The target is a RimI-like ribosomal protein S18 acetylase from Actinomycetes, or possibly one domain of it. Its site is a helical surface bordered by residues from both ends of the chain.

Target sequence: MGDWEVRLIGSDGLTEGETTGVVALLRALVAGGAALGWVEPPPAAEVVALLETLTAAVPSGDAAIALAVVPADGAEEVAGFGYWRRYDRPTHRPNADLEKLAVDPDRQGLGLGRTLLTTLIAAALRHRIEVLTLDLRGDNTRAAALYKKLGFHQYGRLDRFVAVGEARYDKLLYALDLRELRGPA

Starting binder, a 92-residue minibinder: VTEEELEEFNKQRPQRQKIEDRLLEIFFGLFGELREAGMDQGKLYDVFYEFFVKFAALQRAKFRKEYEALLSEILAYFGELEAMIAELEAQQ

Modelled complex:
Amino acid sequence: MGDWEVRLIGSDGLTEGETTGVVALLRALVAGGAALGWVEPPPAAEVVALLETLTAAVPSGDAAIALAVVPADGAEEVAGFGYWRRYDRPTHRPNADLEKLAVDPDRQGLGLGRTLLTTLIAAALRHRIEVLTLDLRGDNTRAAALYKKLGFHQYGRLDRFVAVGEARYDKLLYALDLRELRGPA
Amino acid sequence: VTEEELEEFNKQRPQRQKIEDRLLEIFFGLFGELREAGMDQGKLYDVFYEFFVKFAALQRAKFRKEYEALLSEILAYFGELEAMIAELEAQQ
């Protein structure tokens, strides 16, 4: 019996238990200082609304959601979460942004982050995404190393762009160019 | 598969992660060589896709026999990529 599982979320969306687990994970991470785009732990309703928006985009291939779960007390517990979604701007529609990748800090070193990422990259390739983008806070050297191992390259930096209270951090800009398509005729 | 075998497999996760890191290094090396050898961009996309599907499956393997089979598939795929590189370079 494996110690964890990673899966894509289908058009039916997350179960109530999975949703509760994602809310708890994201709130705990932000409370611990994780760079997920929130200054304070997000309200449950905000996370639920995000998940509903993403789920609605799954059938068209405009989003993909990956979930990592572990066994806990006869059930499953959410240990990781990540997703990408296509850009809304019409000139950017072939591309997608990997907006969040979150792993339970108590389960670091188990390969969950890498497996979530590779699962999401495979989904992007299936949907013919041309470029995957992401940004990360400049102090997140572990995530930067992981992204580089998977073929992402840094294309930019905005000095002291990210604000958490009085603290300032760089914003690093990464891309994975998936354009293995035919060139111009 | 016995409980003891599953426990041993799960305990070896750090060693498997090292193997998986090495597979990524090898793949990106081969991918770069295919690109330099002039492989069509549509085929490069398919190569990237095929590897990542296999690699994601390897990471999700639940027991040793499954892991070893998937690893063998990836290594065989690397052999196919090496042969493609050699063919493309011979056409230079």
């Amino acid at each position: 019996m494996g110690d964890w599982e990673v899966r894509l979320i289908g058009s039916d969306g997350l179960t109530e238990g999975e949703t509760t687990g994602v809310v708890a994970l994201l709130r705990a991470l932000v409370a611990g200082g994780a760079a997920l785009g929130w200054v304070e732990p997000p309200p449950a309703a905000e996370v639920v609304a995000l998940l509903e928006t993403l789920t609605a985009a799954v059938p068209s291939g405009d989003a993909a959601i990956a979930l990592a779960v572990v066994p806990a007390d006869g059930a499953e517990e959410v240990a990781g979460f990540g997703y990408w979604r296509r850009y809304d701007r019409p000139t950017h529609r072939p591309n997608a942004d990997l907006e969040k990748l979150a792993v339970d800090p108590d389960r670091q070193g188990l390969g969950l982050g890498r497996t979530l990422l590779t699962t999401l990259i495979a989904a992007a390739l299936r949907h013919r995404i041309e470029v995957l983008t992401l940004d990360l806070r400049g102090d997140n050297t572990r995530a930067a190393a992981l992204y580089k191992k998977l073929g992402f390259h840094q294309y930019g930096r905005l000095d002291r762009f990210v604000a958490v209270g009085e603290a300032r951090y760089d914003k690093l800009l990464y891309a994975l160019d998936l354009r293995e398509l035919r060139g111009p005729a | 598969v016995t409980e003891e075998e599953l426990e041993e497999f799960n305990k070896q996760r750090p060693q498997r992660q090292k193997i998986e890191d090495r597979l990524l290094e090898i793949f990106f090396g081969l991918f770069g060589e295919l690109r330099e050898a002039g492989m069509d961009q549509g085929k490069l996309y398919d190569v990237f896709y095929e590897f990542f599907v296999k690699f994601a499956a390897l990471q999700r393997a639940k027991f040793r026999k499954e892991y070893e089979a998937l690893l063998s598939e990836i290594l065989a795929y690397f052999g196919e990529l090496e042969a493609m590189i050699a063919e493309l370079e011979a056409q230079q």

On the target, Ile121, Ala122, Leu125 and Leu150 form a nonpolar patch, with Arg114, Arg128, Lys149 and several threonines around it. The binder lays two helices across this surface. All structures and binding effects here are computed estimates that still need experimental confirmation. Each mutant is compared with the parent sequence, meaning the best design up to that point.

## Mutant 1: F28M/R60F

In the binder, Phe28 of helix 1 rests on target Leu150 and Gly151, while Arg60 of helix 2 touches target Val6 and Thr115 and hydrogen-bonds to Thr119. Against the parent sequence, F28M/R60F is predicted to make a far poorer binder. No reliable complex emerges, and the two mutations cannot be judged separately.

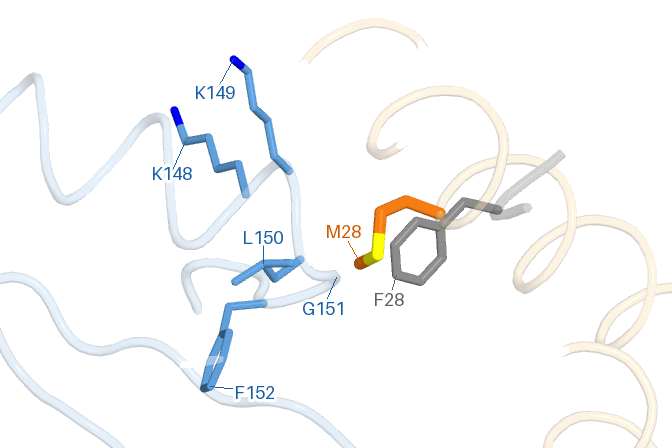
F28M overlaid on the parent pose near target Leu150 and Gly151, with the old side chain gray, the new one orange and target residues blue. The close-ups each come from a single predicted structure, whose polar contacts are dashed; the text counts only contacts that most of the models share.

## Mutant 2: L24W/K43Y

Binder Leu24 in helix 1 touches target Leu150, whereas binder Lys43 in helix 2 has no steady partner. L24W/K43Y is a large setback for predicted binding. The binder has no dependable placement. Tryptophan may be too bulky here, although K43Y could contribute.

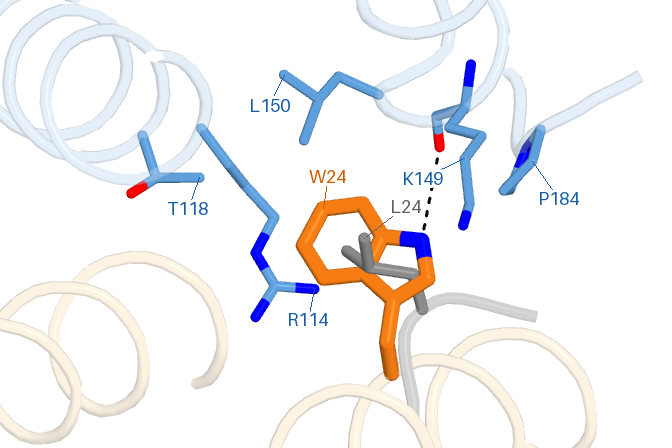
L24W beside target Lys149 and Leu150.

## Mutant 3: Q41R/K62F

Binder Gln41 in helix 2 lies against target Glu180 and Leu181, and binder Lys62, in a loop, grazes target Glu5. Applied to the parent sequence, Q41R/K62F is computed to strongly disfavor binding. The docked arrangement is too uncertain for contacts to explain why.

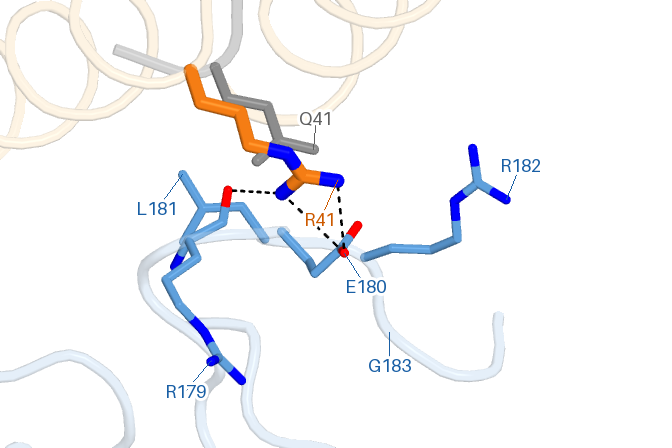
Q41R near target Arg179, Glu180 and Leu181.

## Mutant 4: Y45F

Binder Tyr45 in helix 2 contacts target Leu125, Arg128 and Leu178 and hydrogen-bonds to the backbone of Leu125 and Ile129. Y45F destabilizes the modelled complex. Phenylalanine keeps the leucine contacts but loses the hydrogen bonds and the contact with target Arg128, suggesting that the hydroxyl helps anchor the ring.

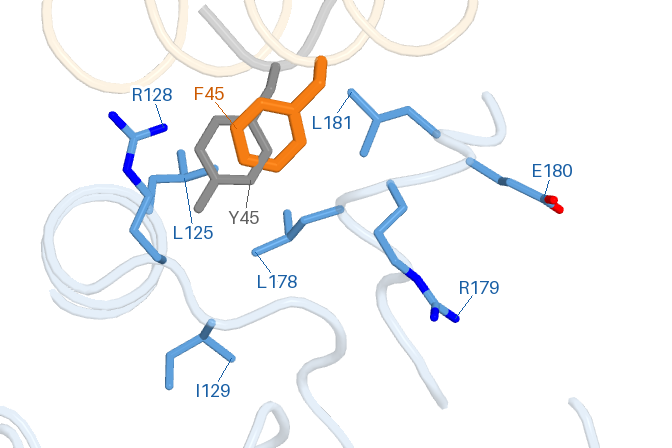
Y45F among target Leu125, Arg128, Ile129 and Leu178.

## Mutant 5: F52Y/Q59A

On binder helix 2, Phe52 sits against target Thr118, Ile121 and Leu150, and Gln59 hydrogen-bonds to target Arg114, Thr115 and Thr118. Introducing F52Y/Q59A sharply lowers predicted affinity. No convincing binding mode remains. Burying a hydroxyl in nonpolar surroundings or removing the glutamine's contacts could each be responsible.

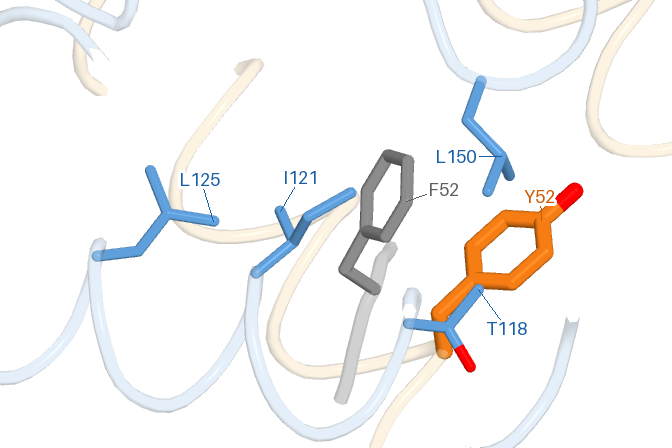
F52Y overlaid on the parent pose near target Thr118, Ile121 and Leu150.

## Mutant 6: F55L

Binder Phe55 in helix 2 leans on target Arg114 and Thr118. F55L is predicted to make a far better binder, and it enters the parent sequence.

Leucine keeps only target Thr118. Elsewhere, binder Gln17, Asp21 and Phe52 gain packing against target Arg114, Lys149 and Ala122, respectively. Binder Arg13 loses its salt bridge to target Asp3, and binder Gln17 its hydrogen bonds to the target backbone. The smaller side chain may let its neighbors settle closer, outweighing those losses.

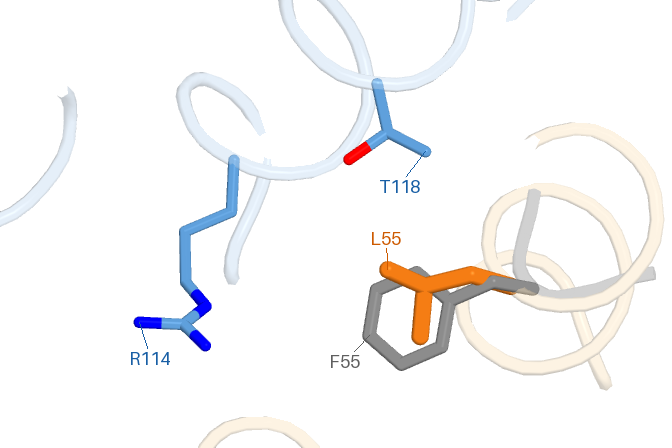
F55L beside target Arg114 and Thr118.

## Mutant 7: D21Y

Binder Asp21 in helix 1 forms salt bridges with target Arg114 and Lys149. Introduced into this binder, D21Y is expected to be a severe setback. The complex cannot be modelled with confidence, plausibly because a bulky neutral ring cannot replace a carboxylate between positive charges.

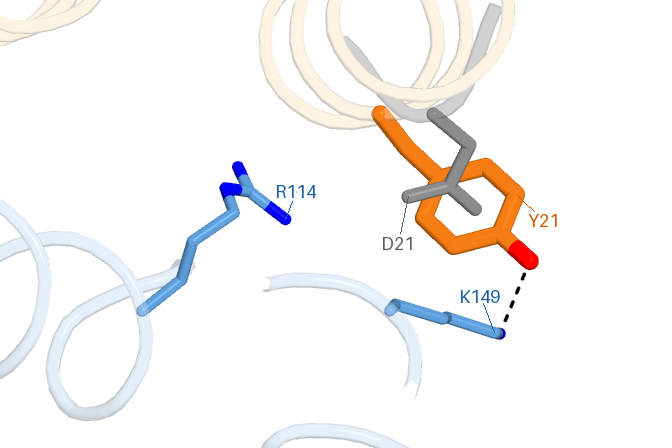
D21Y facing target Arg114 and Lys149.

## Mutant 8: Q17F

Binder Gln17 in helix 1 now lies against target Arg114. Applied to the parent sequence, Q17F strongly disfavors predicted binding. No trustworthy placement results; a rigid nonpolar ring may fit poorly at this polar edge.

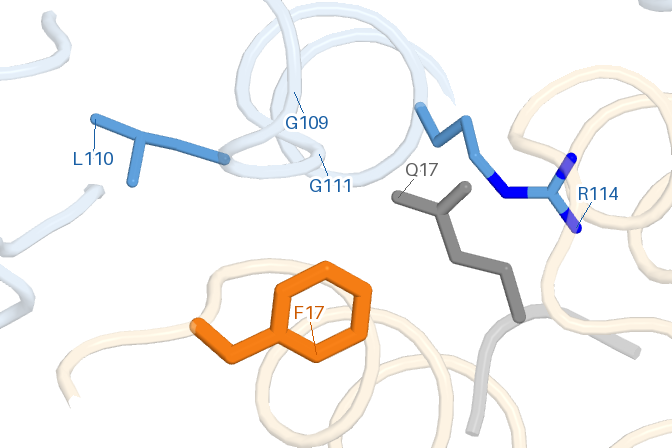
Q17F overlaid on the parent pose near target Gly109, Leu110 and Arg114.

## Mutant 9: R13F/F52L

Binder Arg13 in helix 1 touches target Trp4 and Leu110, hydrogen-bonding to the latter's backbone. Binder Phe52 spans the nonpolar patch. R13F/F52L is computed to greatly destabilize the complex. The binding mode becomes uncertain, and either a lost hydrogen bond or thinner coverage of the patch might account for it.

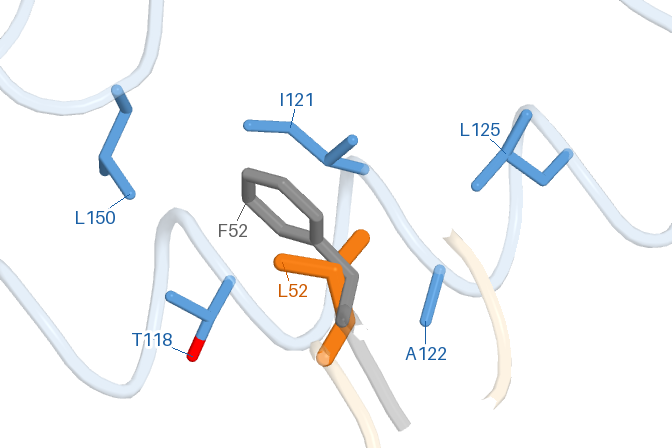
F52L over target Ile121, Ala122, Leu125 and Leu150.

## Mutant 10: Y45I

Binder Tyr45 still bonds to the target backbone and touches target Leu125, Arg128 and Leu178. Introducing Y45I lowers predicted affinity by a wide margin. Isoleucine only brushes the leucines, binder Asp46 loses its salt bridge to target Arg128, and binder Phe52 loses target Ala122 and Leu125. Given the milder cost of Y45F, the ring probably matters alongside the hydroxyl.

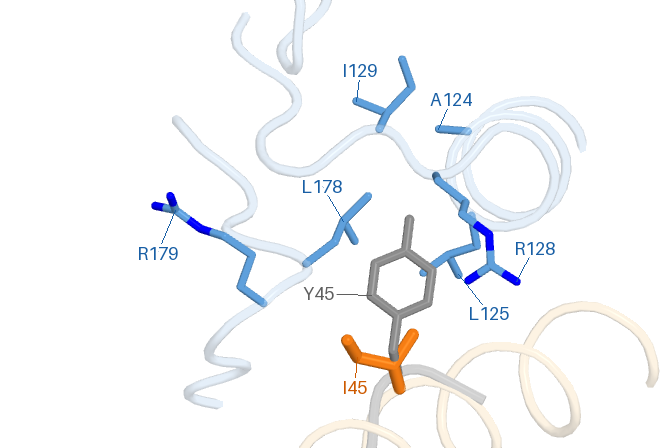
Y45I near target Leu125, Arg128 and Leu178.

## Mutant 11: R35Y

Binder Arg35 in helix 1 contacts target Glu180 and hydrogen-bonds to the backbone of Leu181. Against the parent sequence, R35Y is predicted to leave a much poorer binder. Tyrosine merely skims target Arg182, and more distant losses include the salt bridge from binder Glu20 to target Arg114. The arginine may help hold the whole binder in register.

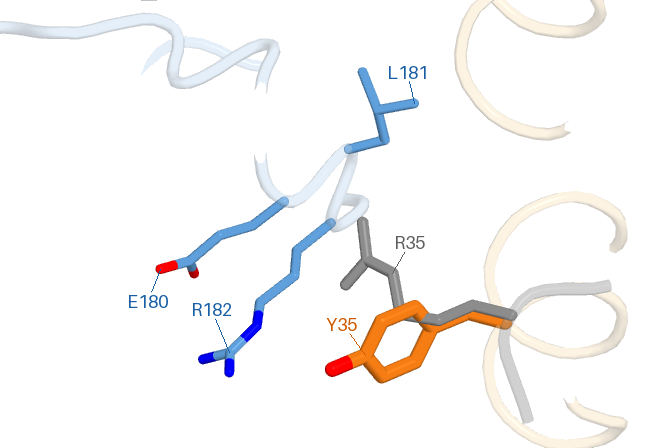
R35Y beside target Glu180, Leu181 and Arg182.

## Mutant 12: N10R/R60Q

Binder Asn10 in helix 1 scarcely reaches target Gly2, while binder Arg60 touches target Val6 and hydrogen-bonds to Thr119. N10R/R60Q is a large improvement for predicted binding, and both mutations are carried forward.

Binder Arg10 rests on target Gly2. Binder Gln60 contacts target Trp4, Val6 and Thr115, trading the Thr119 hydrogen bond for one to the Val6 backbone. A closer fit to the target's N-terminal segment is a likely reason, though neither mutation is tested alone.

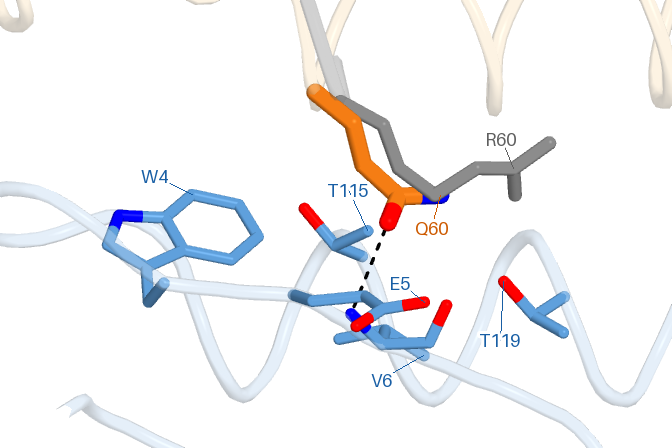
R60Q among target Trp4, Val6, Thr115 and Thr119.

## Mutant 13: Y45L/Y49E

Binder Tyr45 bonds to the backbone of target Ile129 amid broad packing, and binder Tyr49, a turn along, covers target Ala122, Leu125 and Arg126. Y45L/Y49E is expected to disfavor binding heavily. The leucine retains only target Leu178, and the glutamate touches target Leu125 and Arg126 without forming a salt bridge. Lost aromatic packing and backbone anchoring probably explain the cost.

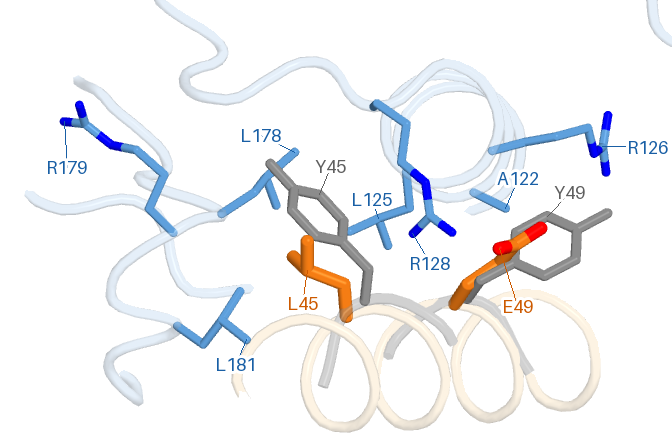
Y45L/Y49E near target Leu125, Arg126 and Leu178.

## Mutant 14: Q59I

Binder Gln59 now touches target Thr115 and Thr118, hydrogen-bonding to the latter. Q59I is predicted to severely destabilize the complex. No reliable arrangement is found, perhaps because branched isoleucine fits awkwardly and offers the threonines no hydrogen-bond partner.

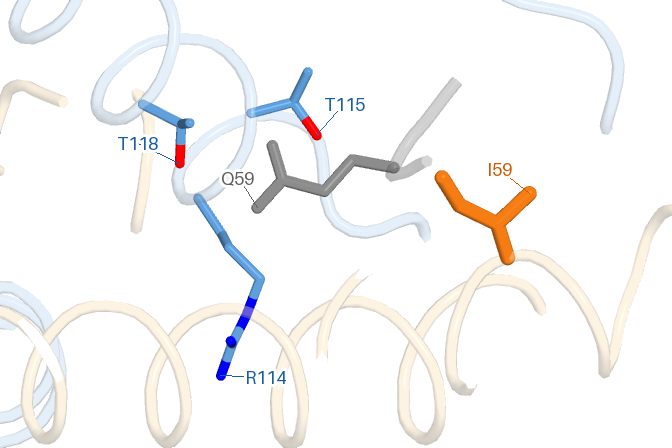
Q59I overlaid on the parent pose near target Arg114, Thr115 and Thr118.

## Mutant 15: F48Q

Binder Phe48 in helix 2 sits among target Leu125, Leu178 and Leu181. Introducing F48Q raises predicted affinity, and the mutant becomes the parent sequence.

Glutamine still touches target Leu125 and Leu181 and adds a hydrogen bond to the Leu178 backbone. Binder Phe28, Phe31 and Phe52 gain contacts with the target's C-terminal loop, though Phe52 leaves target Thr118 and Leu150. The amide apparently satisfies a backbone group that a phenyl ring cannot.

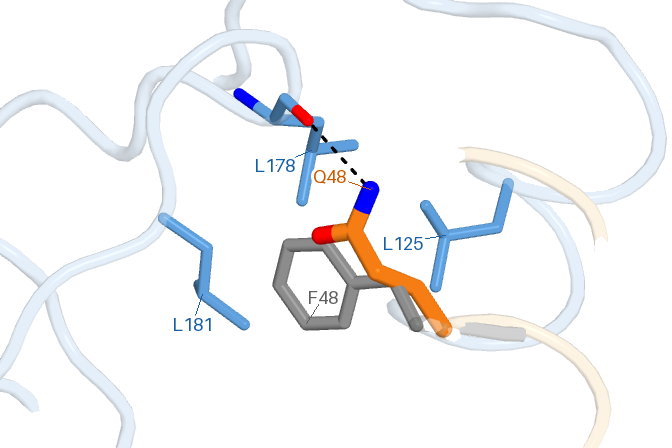
F48Q among target Leu125, Leu178 and Leu181.

## Mutant 16: G42W

Binder Gly42 in helix 2 hydrogen-bonds through its backbone to target Arg128. G42W is predicted to leave binding about the same, so the parent sequence stands. Tryptophan lies against that arginine instead, possibly exchanging one interaction for another of similar worth.

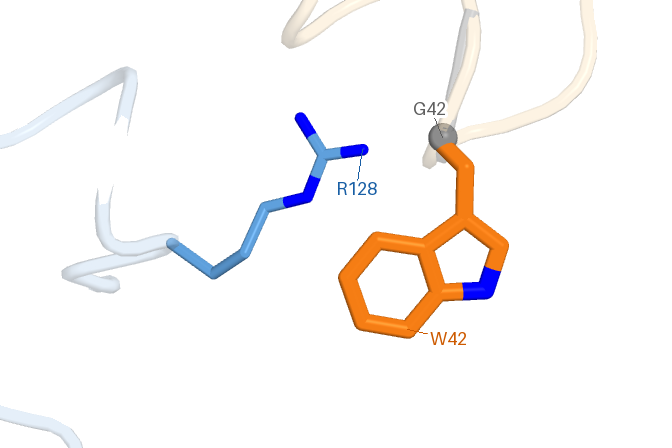
G42W beside target Arg128.

## Mutant 17: F28E/Y49S

Binder Phe28 now reaches target Leu150, Gly151 and Leu181 through Gly183, while binder Tyr49 covers target Ala122, Leu125 and Arg126. F28E/Y49S is a setback for computed binding. The glutamate keeps only target Leu181, the serine only target Leu125, and binder Glu20 loses its salt bridge. Reduced aromatic coverage is the likely cause, with each mutation's share unresolved.

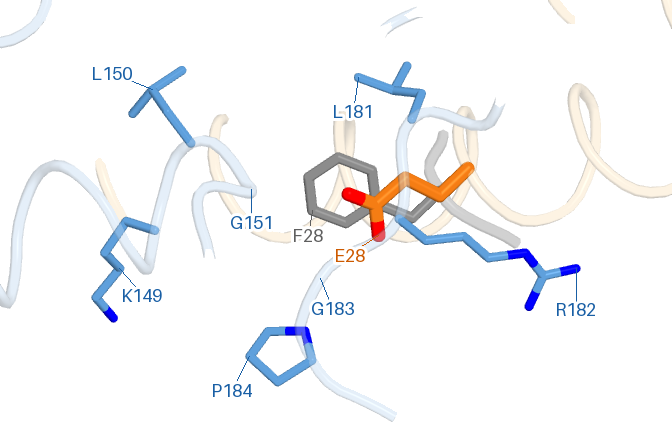
F28E near target Leu150, Gly151 and Leu181.

## The resulting design

The best design carries N10R/F48Q/F55L/R60Q and is predicted to bind far better than the start, with a confidently modelled interface.

Final sequence: VTEEELEEFRKQRPQRQKIEDRLLEIFFGLFGELREAGMDQGKLYDVQYEFFVKLAALQQAKFRKEYEALLSEILAYFGELEAMIAELEAQQ

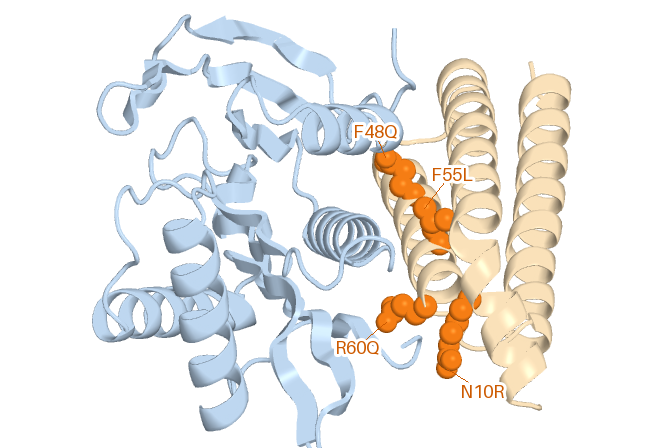
The final complex, with the target pale blue, the binder pale orange and side chains that differ from the start as orange spheres.

The predictions favor an aromatic core with well-placed polar groups around it. The clearest case is binder Tyr45, whose ring covers target Leu125 while its hydroxyl reaches the backbone. Binder Phe28, Tyr49 and Phe52 also appear worth keeping, as do Arg13 and Leu24, though that evidence comes from paired mutations. Among the binder's polar positions, the models prefer Asp21 facing target Arg114 and Lys149, Gln17 beside that arginine, Gln59 at the target's threonines and Arg35 at its C-terminal loop. Nonpolar or aromatic replacements tried at these positions are predicted to be very costly.

The models also favor leucine over phenylalanine at binder position 55, and glutamines that reach the target backbone at 48 and 60, the latter together with binder Arg10. Added bulk at binder position 42 brings no predicted benefit.